# Designing a nanobody against a grass RlpA-like protein

The target is an RlpA-like protein double-psi beta-barrel domain-containing protein from Poaceae.

Target sequence: MAKAKTAIVIVILALLQVSWATARKHGGGSGGTPAVMTVNGFEEGEEGGGAAACDGHFHSDDDLIVALSSQWYAGGKRCHKNIRITSVDTGRTVAAQVVDECDTHGGCKNNVVDSSRAVWKKLGLDTNVGVVHITWSDA

Starting nanobody, numbered sequentially along the chain: QVQLQESGGGLVQPGGSLRLSCAASGSIFRNLSFGWYRQAPGKQRELVAAITIRGKTAYADSVKGRFTISRDNAKNTVYLQMNSLKPEDTAVYYCTAIDITKGQFYWGQGTQVTVSS

Here is the predicted structure of the unmutated complex.
């Protein structure tokens, strides 16, 4: 069981150029990156750990927000950027903002999108399942 | 208590093909969604293919068009057909499963694929 460990320090940004040149999904709609999506609590006092890594704040679980595995968090390069998440099983999609890191040194697995219950609800997914396959792309 | 056993890895020349198999036991197979991860030396693990309980699939861009994930519910087995192999496909490949009724994630032991001239 991954306990979301958001203890990673964020290195910001210088990122406009790099994210535009290097993080862009190739145009042409080739689909997203496969991942496992889990459910996370982002509010103070929840099991999701401390404040979100991108900004040092807690966030509402009713916001469309995610924590990304460290490899995709990319040292904070994606902070406050949107990603588009698609359920593999149903094809439903939602945009969500990156606010946090799912720390792979703290028990998070690679290739995880750890998302709020609002993201799950928007995708029509049951949060009691808690783990599903999705794809994602930069939005 | 799902157990996953991979087979089919080995040494292959560039441009060649391999088929990996993953036999699953210890749960109702139709409740399992599967993935194949790979980890190359010095690299992070990458989820390269996934297949859901309804047979819907997704692929990483690096393997799209060359790799095909499939499932055979009668044999409790998932496959990864790997065609047009390149040296950069060299990695340990891991079968994984999500039990969608329990929200549990399971990991196989891995099988080595080496693409070398």
């Amino acid at each position: 069981m991954a306990k979301a460990k958001t203890a990673i320090v964020i290195v910001i940004l210088a990122l406009l150029q790099v994210s535009w040149a290097t993080a862009r999904k190739h145009g042409g709609g080739s689909g997203g990156t496969p991942a496992v999506m889990t459910v996370n609590g982002f509010e103070e006092g929840e099991e999701g750990g401390g404040a979100a890594a991108c900004d040092g704040h807690f966030h509402s679980d009713d916001d469309l927000i995610v924590a990304l595995s460290s490899q995709w968090y990319a040292g904070g390069k994606r902070c406050h950027k949107n990603i588009r998440i698609t359920s593999v099983d149903t094809g439903r999609t939602v945009a969500a903002q990156v606010v946090d890191e799912c720390d792979t040194h703290g028990g998070c697995k690679n290739n995880v999108v750890d998302s709020s219950r609002a993201v799950w609800k928007k995708l029509g997914l049951d949060t009691n399942v808690g783990v599903v396959h999705i794809t994602w792309s930069d939005a | 208590q799902v157990q996953l056993q991979e087979s089919g890895g080995g040494l292959v020349q560039p441009g060649g093909s391999l088929r990996l198999s993953c036999a699953a036991s210890g749960s109702i197979f139709r409740n399992l969604s599967f993935g194949w991860y790979r980890q190359a030396p010095g690299k992070q693990r990458e989820l390269v293919a996934a297949i859901t309980i309804r047979g819907k699939t997704a692929y990483a861009d690096s393997v799209k068009g060359r790799f095909t994930i499939s499932r055979d519910n009668a044999k409790n087995t998932v496959y990864l057909q790997m065609n047009s192999l390149k040296p950069e496909d060299t990695a340990v490949y891991y079968c994984t499963a999500i039990d969608i009724t329990k929200g549990q994630f399971y990991w196989g032991q891995g099988t080595q694929v080496t693409v070398s001239s």

All structures and effects on binding described here are computed, not measured.

## 1. What does G35H + I98N do?

The variant is expected to be a far weaker binder than the starting design, which remains the current lead. Binder Ile98, in CDR3, rests against target Val36, Val131, Val132 and His133, while Gly35 in CDR1 grazes that histidine. No reliable pose emerges, perhaps because asparagine suits the valines poorly or the added histidine lacks room.

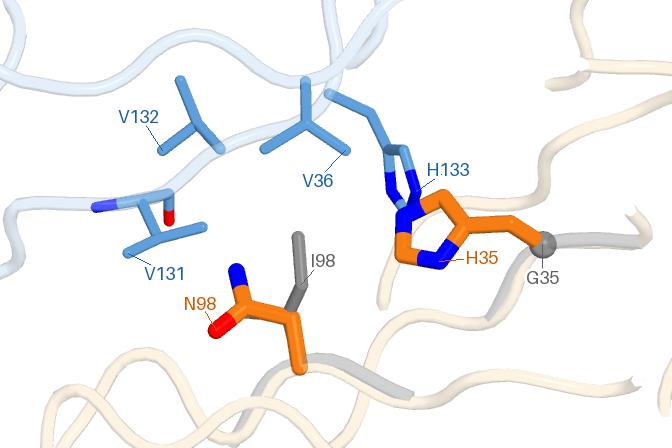
I98N + G35H on the earlier pose, with old side chains gray, new ones orange, and target Val36, Val131, Val132 and His133 blue. Dashes in these pictures mark polar contacts in a single prediction; the text counts only contacts that most of the models share.

## 2. How does A50G + T52V + T57V fare?

It comes out far behind in the prediction, with no dependable placement. In the lead's CDR2, Ala50 meets target His133, Thr52 hydrogen-bonds to target Asp89, and Thr57 skims target Val88. Valine has threonine's shape without its hydroxyl, so losing the Asp89 bond is one plausible cost.

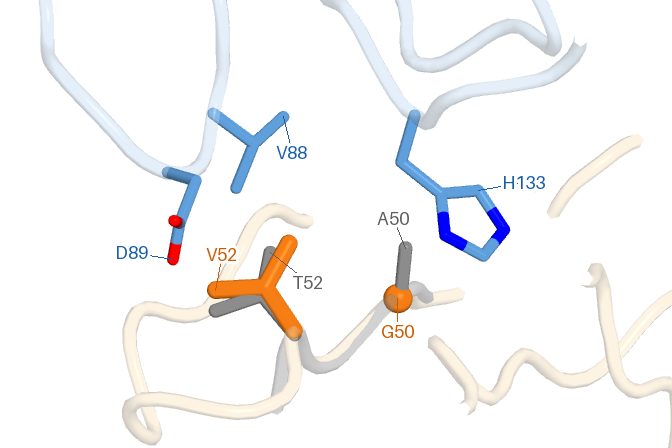
T52V + A50G on the earlier pose, beside target Val88, Asp89 and His133.

## 3. What follows from Y59F + I98V?

The predicted effect is strongly negative. Binder Tyr59, only just in reach of target Gly32 and Pro34, loses a hydroxyl, and Ile98 loses a carbon beside the target's valines. The pose becomes uncertain, and the contacts do not explain so large a response to such small changes.

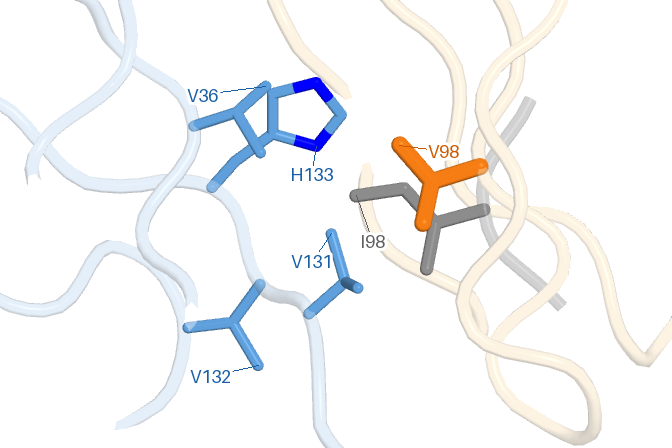
I98V among target Val36, Val131, Val132 and His133.

## 4. What about I98L + I100H?

This pair is predicted to be highly deleterious. It moves a side-chain branch at binder position 98 and puts a polar ring where Ile100 brushes target Val129. Without a trustworthy pose, neither substitution can be singled out.

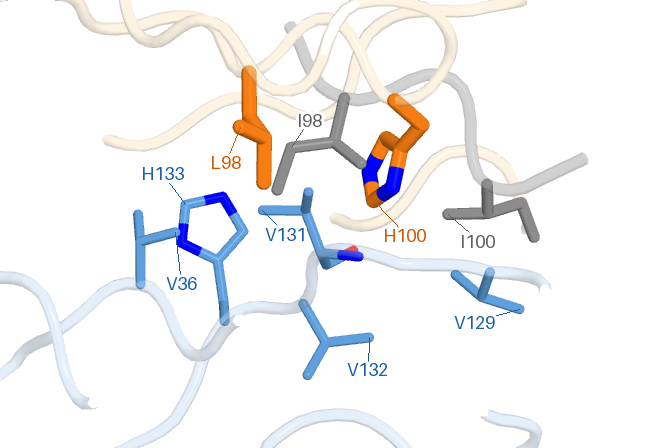
I98L + I100H near target Val36, Val129, Val131, Val132 and His133.

## 5. Where does T52H + I100F + F105E stand?

It falls far behind in the prediction and finds no settled pose. Rings replace binder Thr52, which bonds to target Asp89, and Ile100, near target Val129, while a charge replaces Phe105 against target Val36. Crowding at the compact threonine's site may contribute.

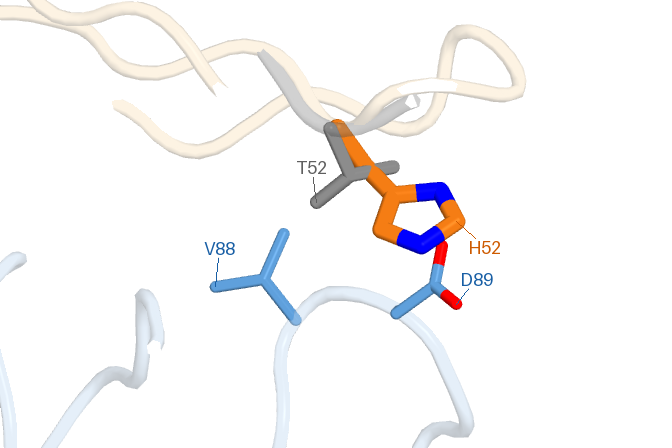
T52H on the earlier pose, facing target Val88 and Asp89.

## 6. What happens with Y59W + G103Y?

A much weaker binder is expected, with no clear docking arrangement. Binder Tyr59 and Gly103 make only glancing contacts, the latter with target Val129 and Val131. Larger aromatics may not fit there, or CDR3 may need glycine's flexibility.

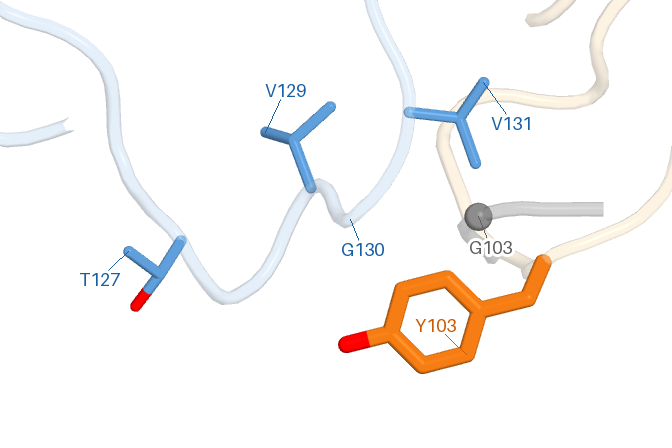
G103Y beside target Thr127, Val129, Gly130 and Val131.

## 7. How does R54N + I98M compare?

Its predicted effect is sharply negative. Asparagine removes the charge behind binder Arg54's salt bridge to target Asp89, and flexible methionine replaces branched Ile98 on the target's valine patch. The pose is too uncertain to show which matters.

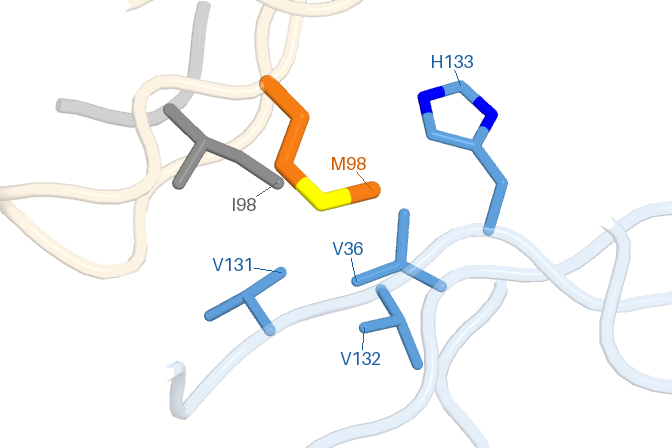
I98M with target Val36, Val131, Val132 and His133.

## 8. What comes of F34G + A58Y?

The prediction puts it far behind, without a credible pose. Binder Ala58 sits against target Val88, where tyrosine may be too large. Binder Phe34 hardly reaches target His133, but this position usually faces a nanobody's core, so glycine could loosen the fold.

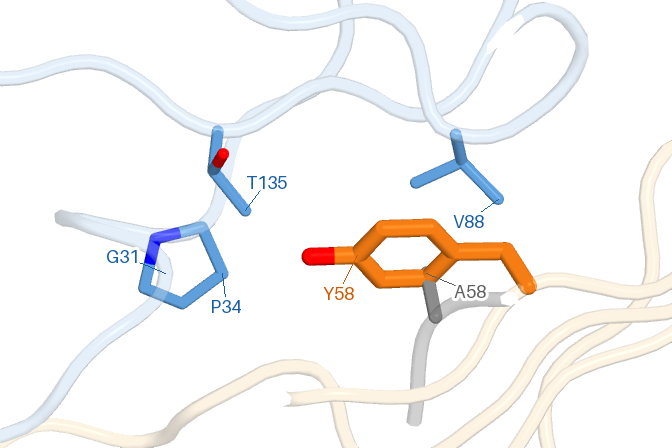
A58Y near target Gly31, Pro34, Val88 and Thr135.

## 9. What is the effect of S33A + G103A?

It is predicted to be severely deleterious, and the placement is unresolved. Binder Ser33 gives up the hydroxyl that bonds to target His133, while Gly103 gains a methyl near target Val129 and Val131. Either the missing bond or a stiffer loop could be responsible.

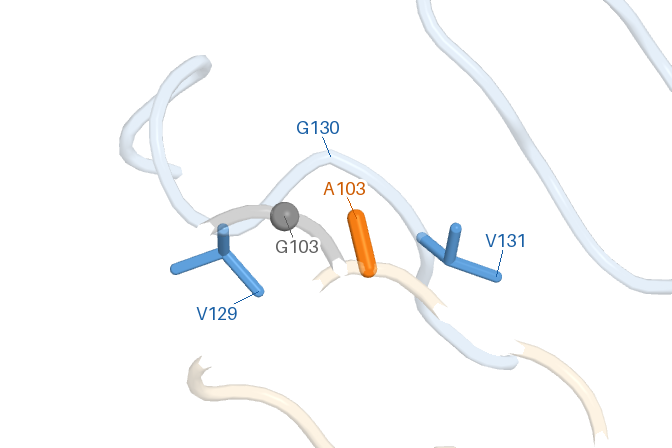
G103A alongside target Val129, Gly130 and Val131.

## 10. How does A50T + R54H + I98Y turn out?

This variant is expected to be a far weaker binder. It enlarges binder Ala50 and Ile98, both touching target His133, and replaces the arginine paired with target Asp89. Crowding around His133 is possible, though there is no firm pose to confirm it.

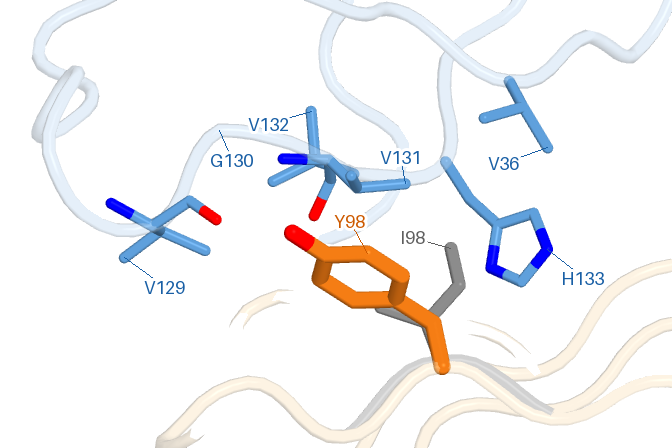
I98Y on the earlier pose, near target Val36 and Val129 through His133.

## 11. What does R54Q + F105V change?

The predicted effect is large and negative, so the starting design is still the current lead. Glutamine cannot form binder Arg54's salt bridge with target Asp89, and valine offers target Val36 less surface than Phe105 does. No convincing pose separates these possible costs.

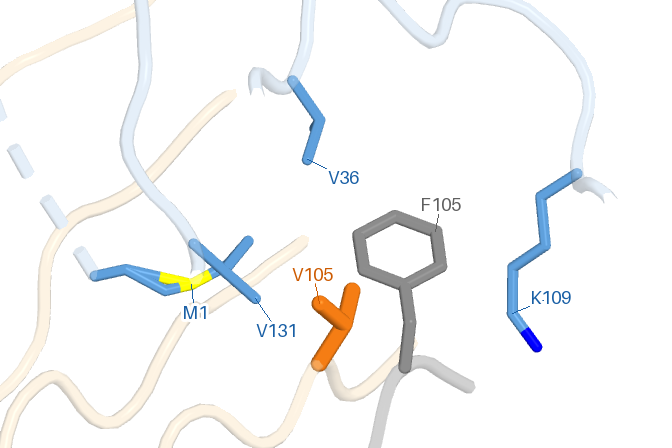
F105V with target Val36, Lys109 and Val131.

## 12. What results from G35Q + G103F + F105D?

It comes out behind in the prediction and docks differently. Binder Gln35 meets target Val129, while Phe103 lies against target Pro34, Val88, His133, Ile134 and Thr135. Binder position 105 leaves target Val36, and its aspartate bonds to target His133 but sits near target Asp89. Repulsion between those acids may offset the new packing.

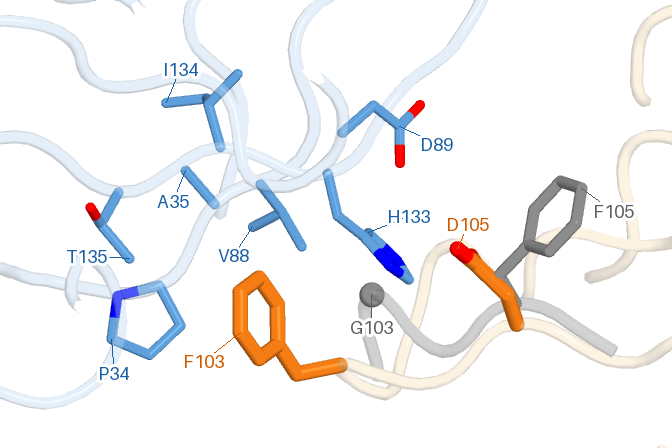
G103F + F105D near target Pro34, Val88, Asp89 and His133, with the old binder laid onto the new pose.

## 13. And S33T + G35Q + G103F?

A far weaker binder is expected. Two substitutions recur from the previous variant, now with an extra methyl on binder residue 33, a hydrogen-bond partner of target His133. No reliable pose appears. Both variants suggest that filling these glycine sites disturbs the original fit.

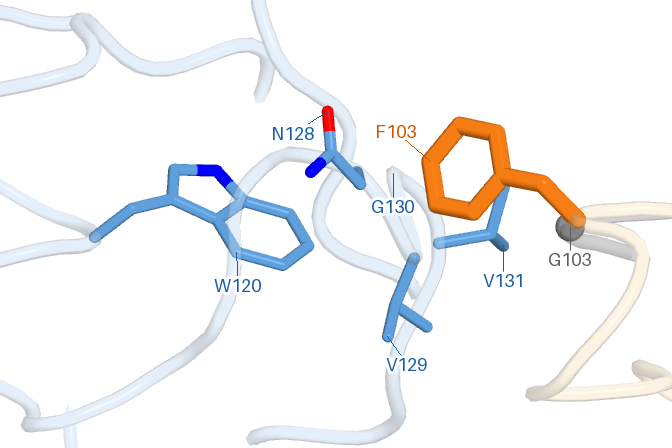
G103F on the earlier pose, by target Trp120 and Asn128 through Val131.

## 14. How does S33E + R54H fare?

It comes out ahead in the prediction and becomes the current lead. Binder Glu33 keeps serine's hydrogen bond to target His133, adds another to that residue's backbone and lies against it, probably thanks to its longer reach. Binder His54 gives up arginine's salt bridge but still touches and hydrogen-bonds to target Asp89. Framework Gln44 also gains contact with target Asn110.

Neither substitution is tested alone, but the salt bridge appears dispensable here.

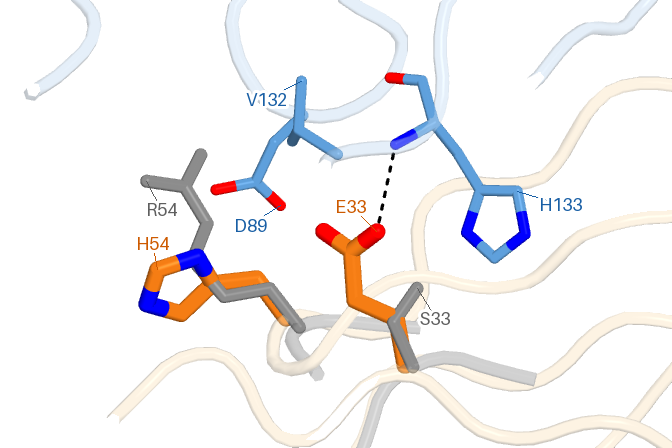
R54H + S33E with target Asp89, Val132 and His133.

## 15. What does I98L + I100Q + F105E do?

The combination is predicted to be beneficial, and all three substitutions join the current lead. Binder Leu98 keeps isoleucine's contacts with the target's valines and His133. Gln100 presses more closely on target Val129, and its amide bonds to the backbone of target Val131. Glu105 trades phenylalanine's contact with target Val36 for a salt bridge to target Lys109.

I98L and F105E each appeared in an earlier losing variant, so their companions or the new background probably matter.

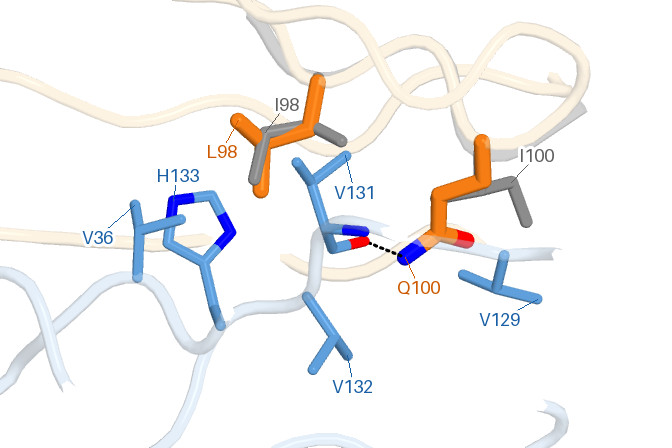
I98L + I100Q beside target Val36, Val129, Val131, Val132 and His133.

## 16. What happens with H54N + Q104G?

The predicted effect is positive, and both are carried forward. Binder Asn54 touches and hydrogen-bonds to target Asp89, as histidine does. Gly104 grazes target Val129 as well as Val131, while binder Gln100 loses its packing against Val129. These contacts do not explain the gain, although glycine might let CDR3 relax.

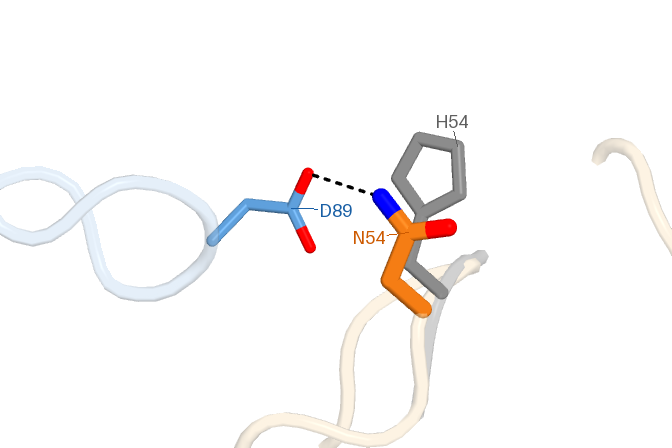
H54N next to target Asp89.

## 17. Where does A50T + E105Y stand?

It lands far behind the current lead in the prediction, with no dependable pose. Tyrosine cannot keep binder Glu105's salt bridge to target Lys109, and threonine adds bulk where Ala50 meets target His133. Every variant that changes Ala50 fares poorly, hinting at a close fit, though none isolates it.

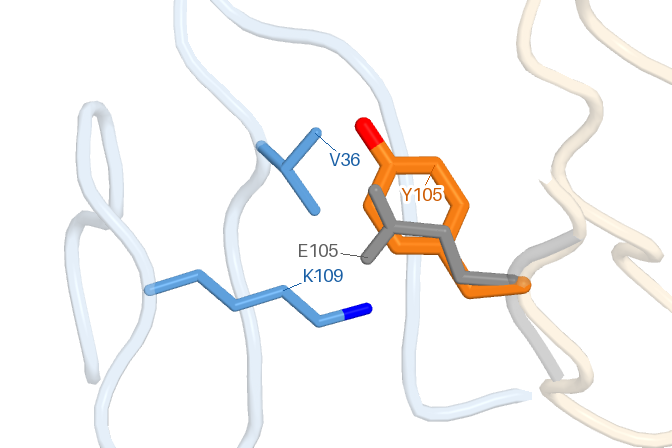
E105Y on the earlier pose, near target Val36 and Lys109.

## 18. What about K56T + Q100M + G103K?

It is expected to be a weaker binder and is not kept. Binder Thr56 preserves lysine's contacts with target Val88 and Asp89, and Lys103 reaches target Gly130. Met100 rests on target Val129 and Val132 but loses the backbone bond to Val131. Elsewhere, binder Glu33 and Leu47 lose packing against target His133 and Asn111, respectively. These losses may outweigh the new contacts.

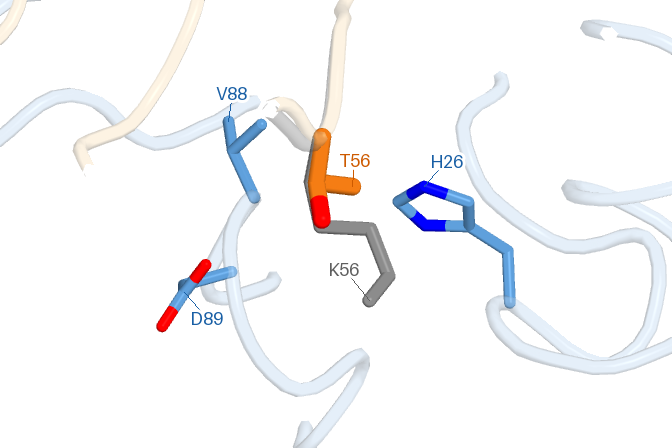
K56T near target His26, Val88 and Asp89, with the old binder laid onto the new pose.

## What does this target want from a binder?

The best design carries S33E + R54N + I98L + I100Q + Q104G + F105E. It comes out far ahead of the start in the prediction, with a confidently modelled interface.

Final sequence: QVQLQESGGGLVQPGGSLRLSCAASGSIFRNLEFGWYRQAPGKQRELVAAITINGKTAYADSVKGRFTISRDNAKNTVYLQMNSLKPEDTAVYYCTALDQTKGGEYWGQGTQVTVSS

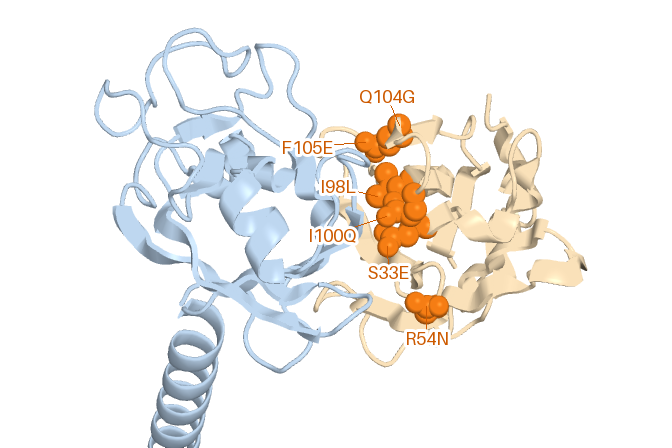
The whole final complex, with the target pale blue, the binder pale orange and side chains that differ from the start as orange spheres.

The predictions favor a binder that surrounds target His133, using glutamate at 33 for hydrogen bonds, a small alanine at 50, and an aliphatic leucine at 98 that also covers the nearby valines. At target Val88 and Asp89, they favor the hydrogen-bonding pair Thr52 and Asn54, supported by packing from Lys56 and Ala58. In CDR3, the preferred combination has an amide at 100 for the backbone of target Val131, an acid at 105 for target Lys109, and glycines at 103 and 104. Framework Tyr37, Gln44, Arg45, Leu47 and neighboring Ala60 together cover target Pro34, Ala35, Asn110 and Asn111.

The predictions disfavor variants that add bulk at binder positions 35, 50, 58 or 103, strip out Phe34, or remove the hydrogen-bonding groups at 33, 52 or 100. Because substitutions always come in groups, these preferences describe combinations, and a residue from a losing variant can still belong in a better one.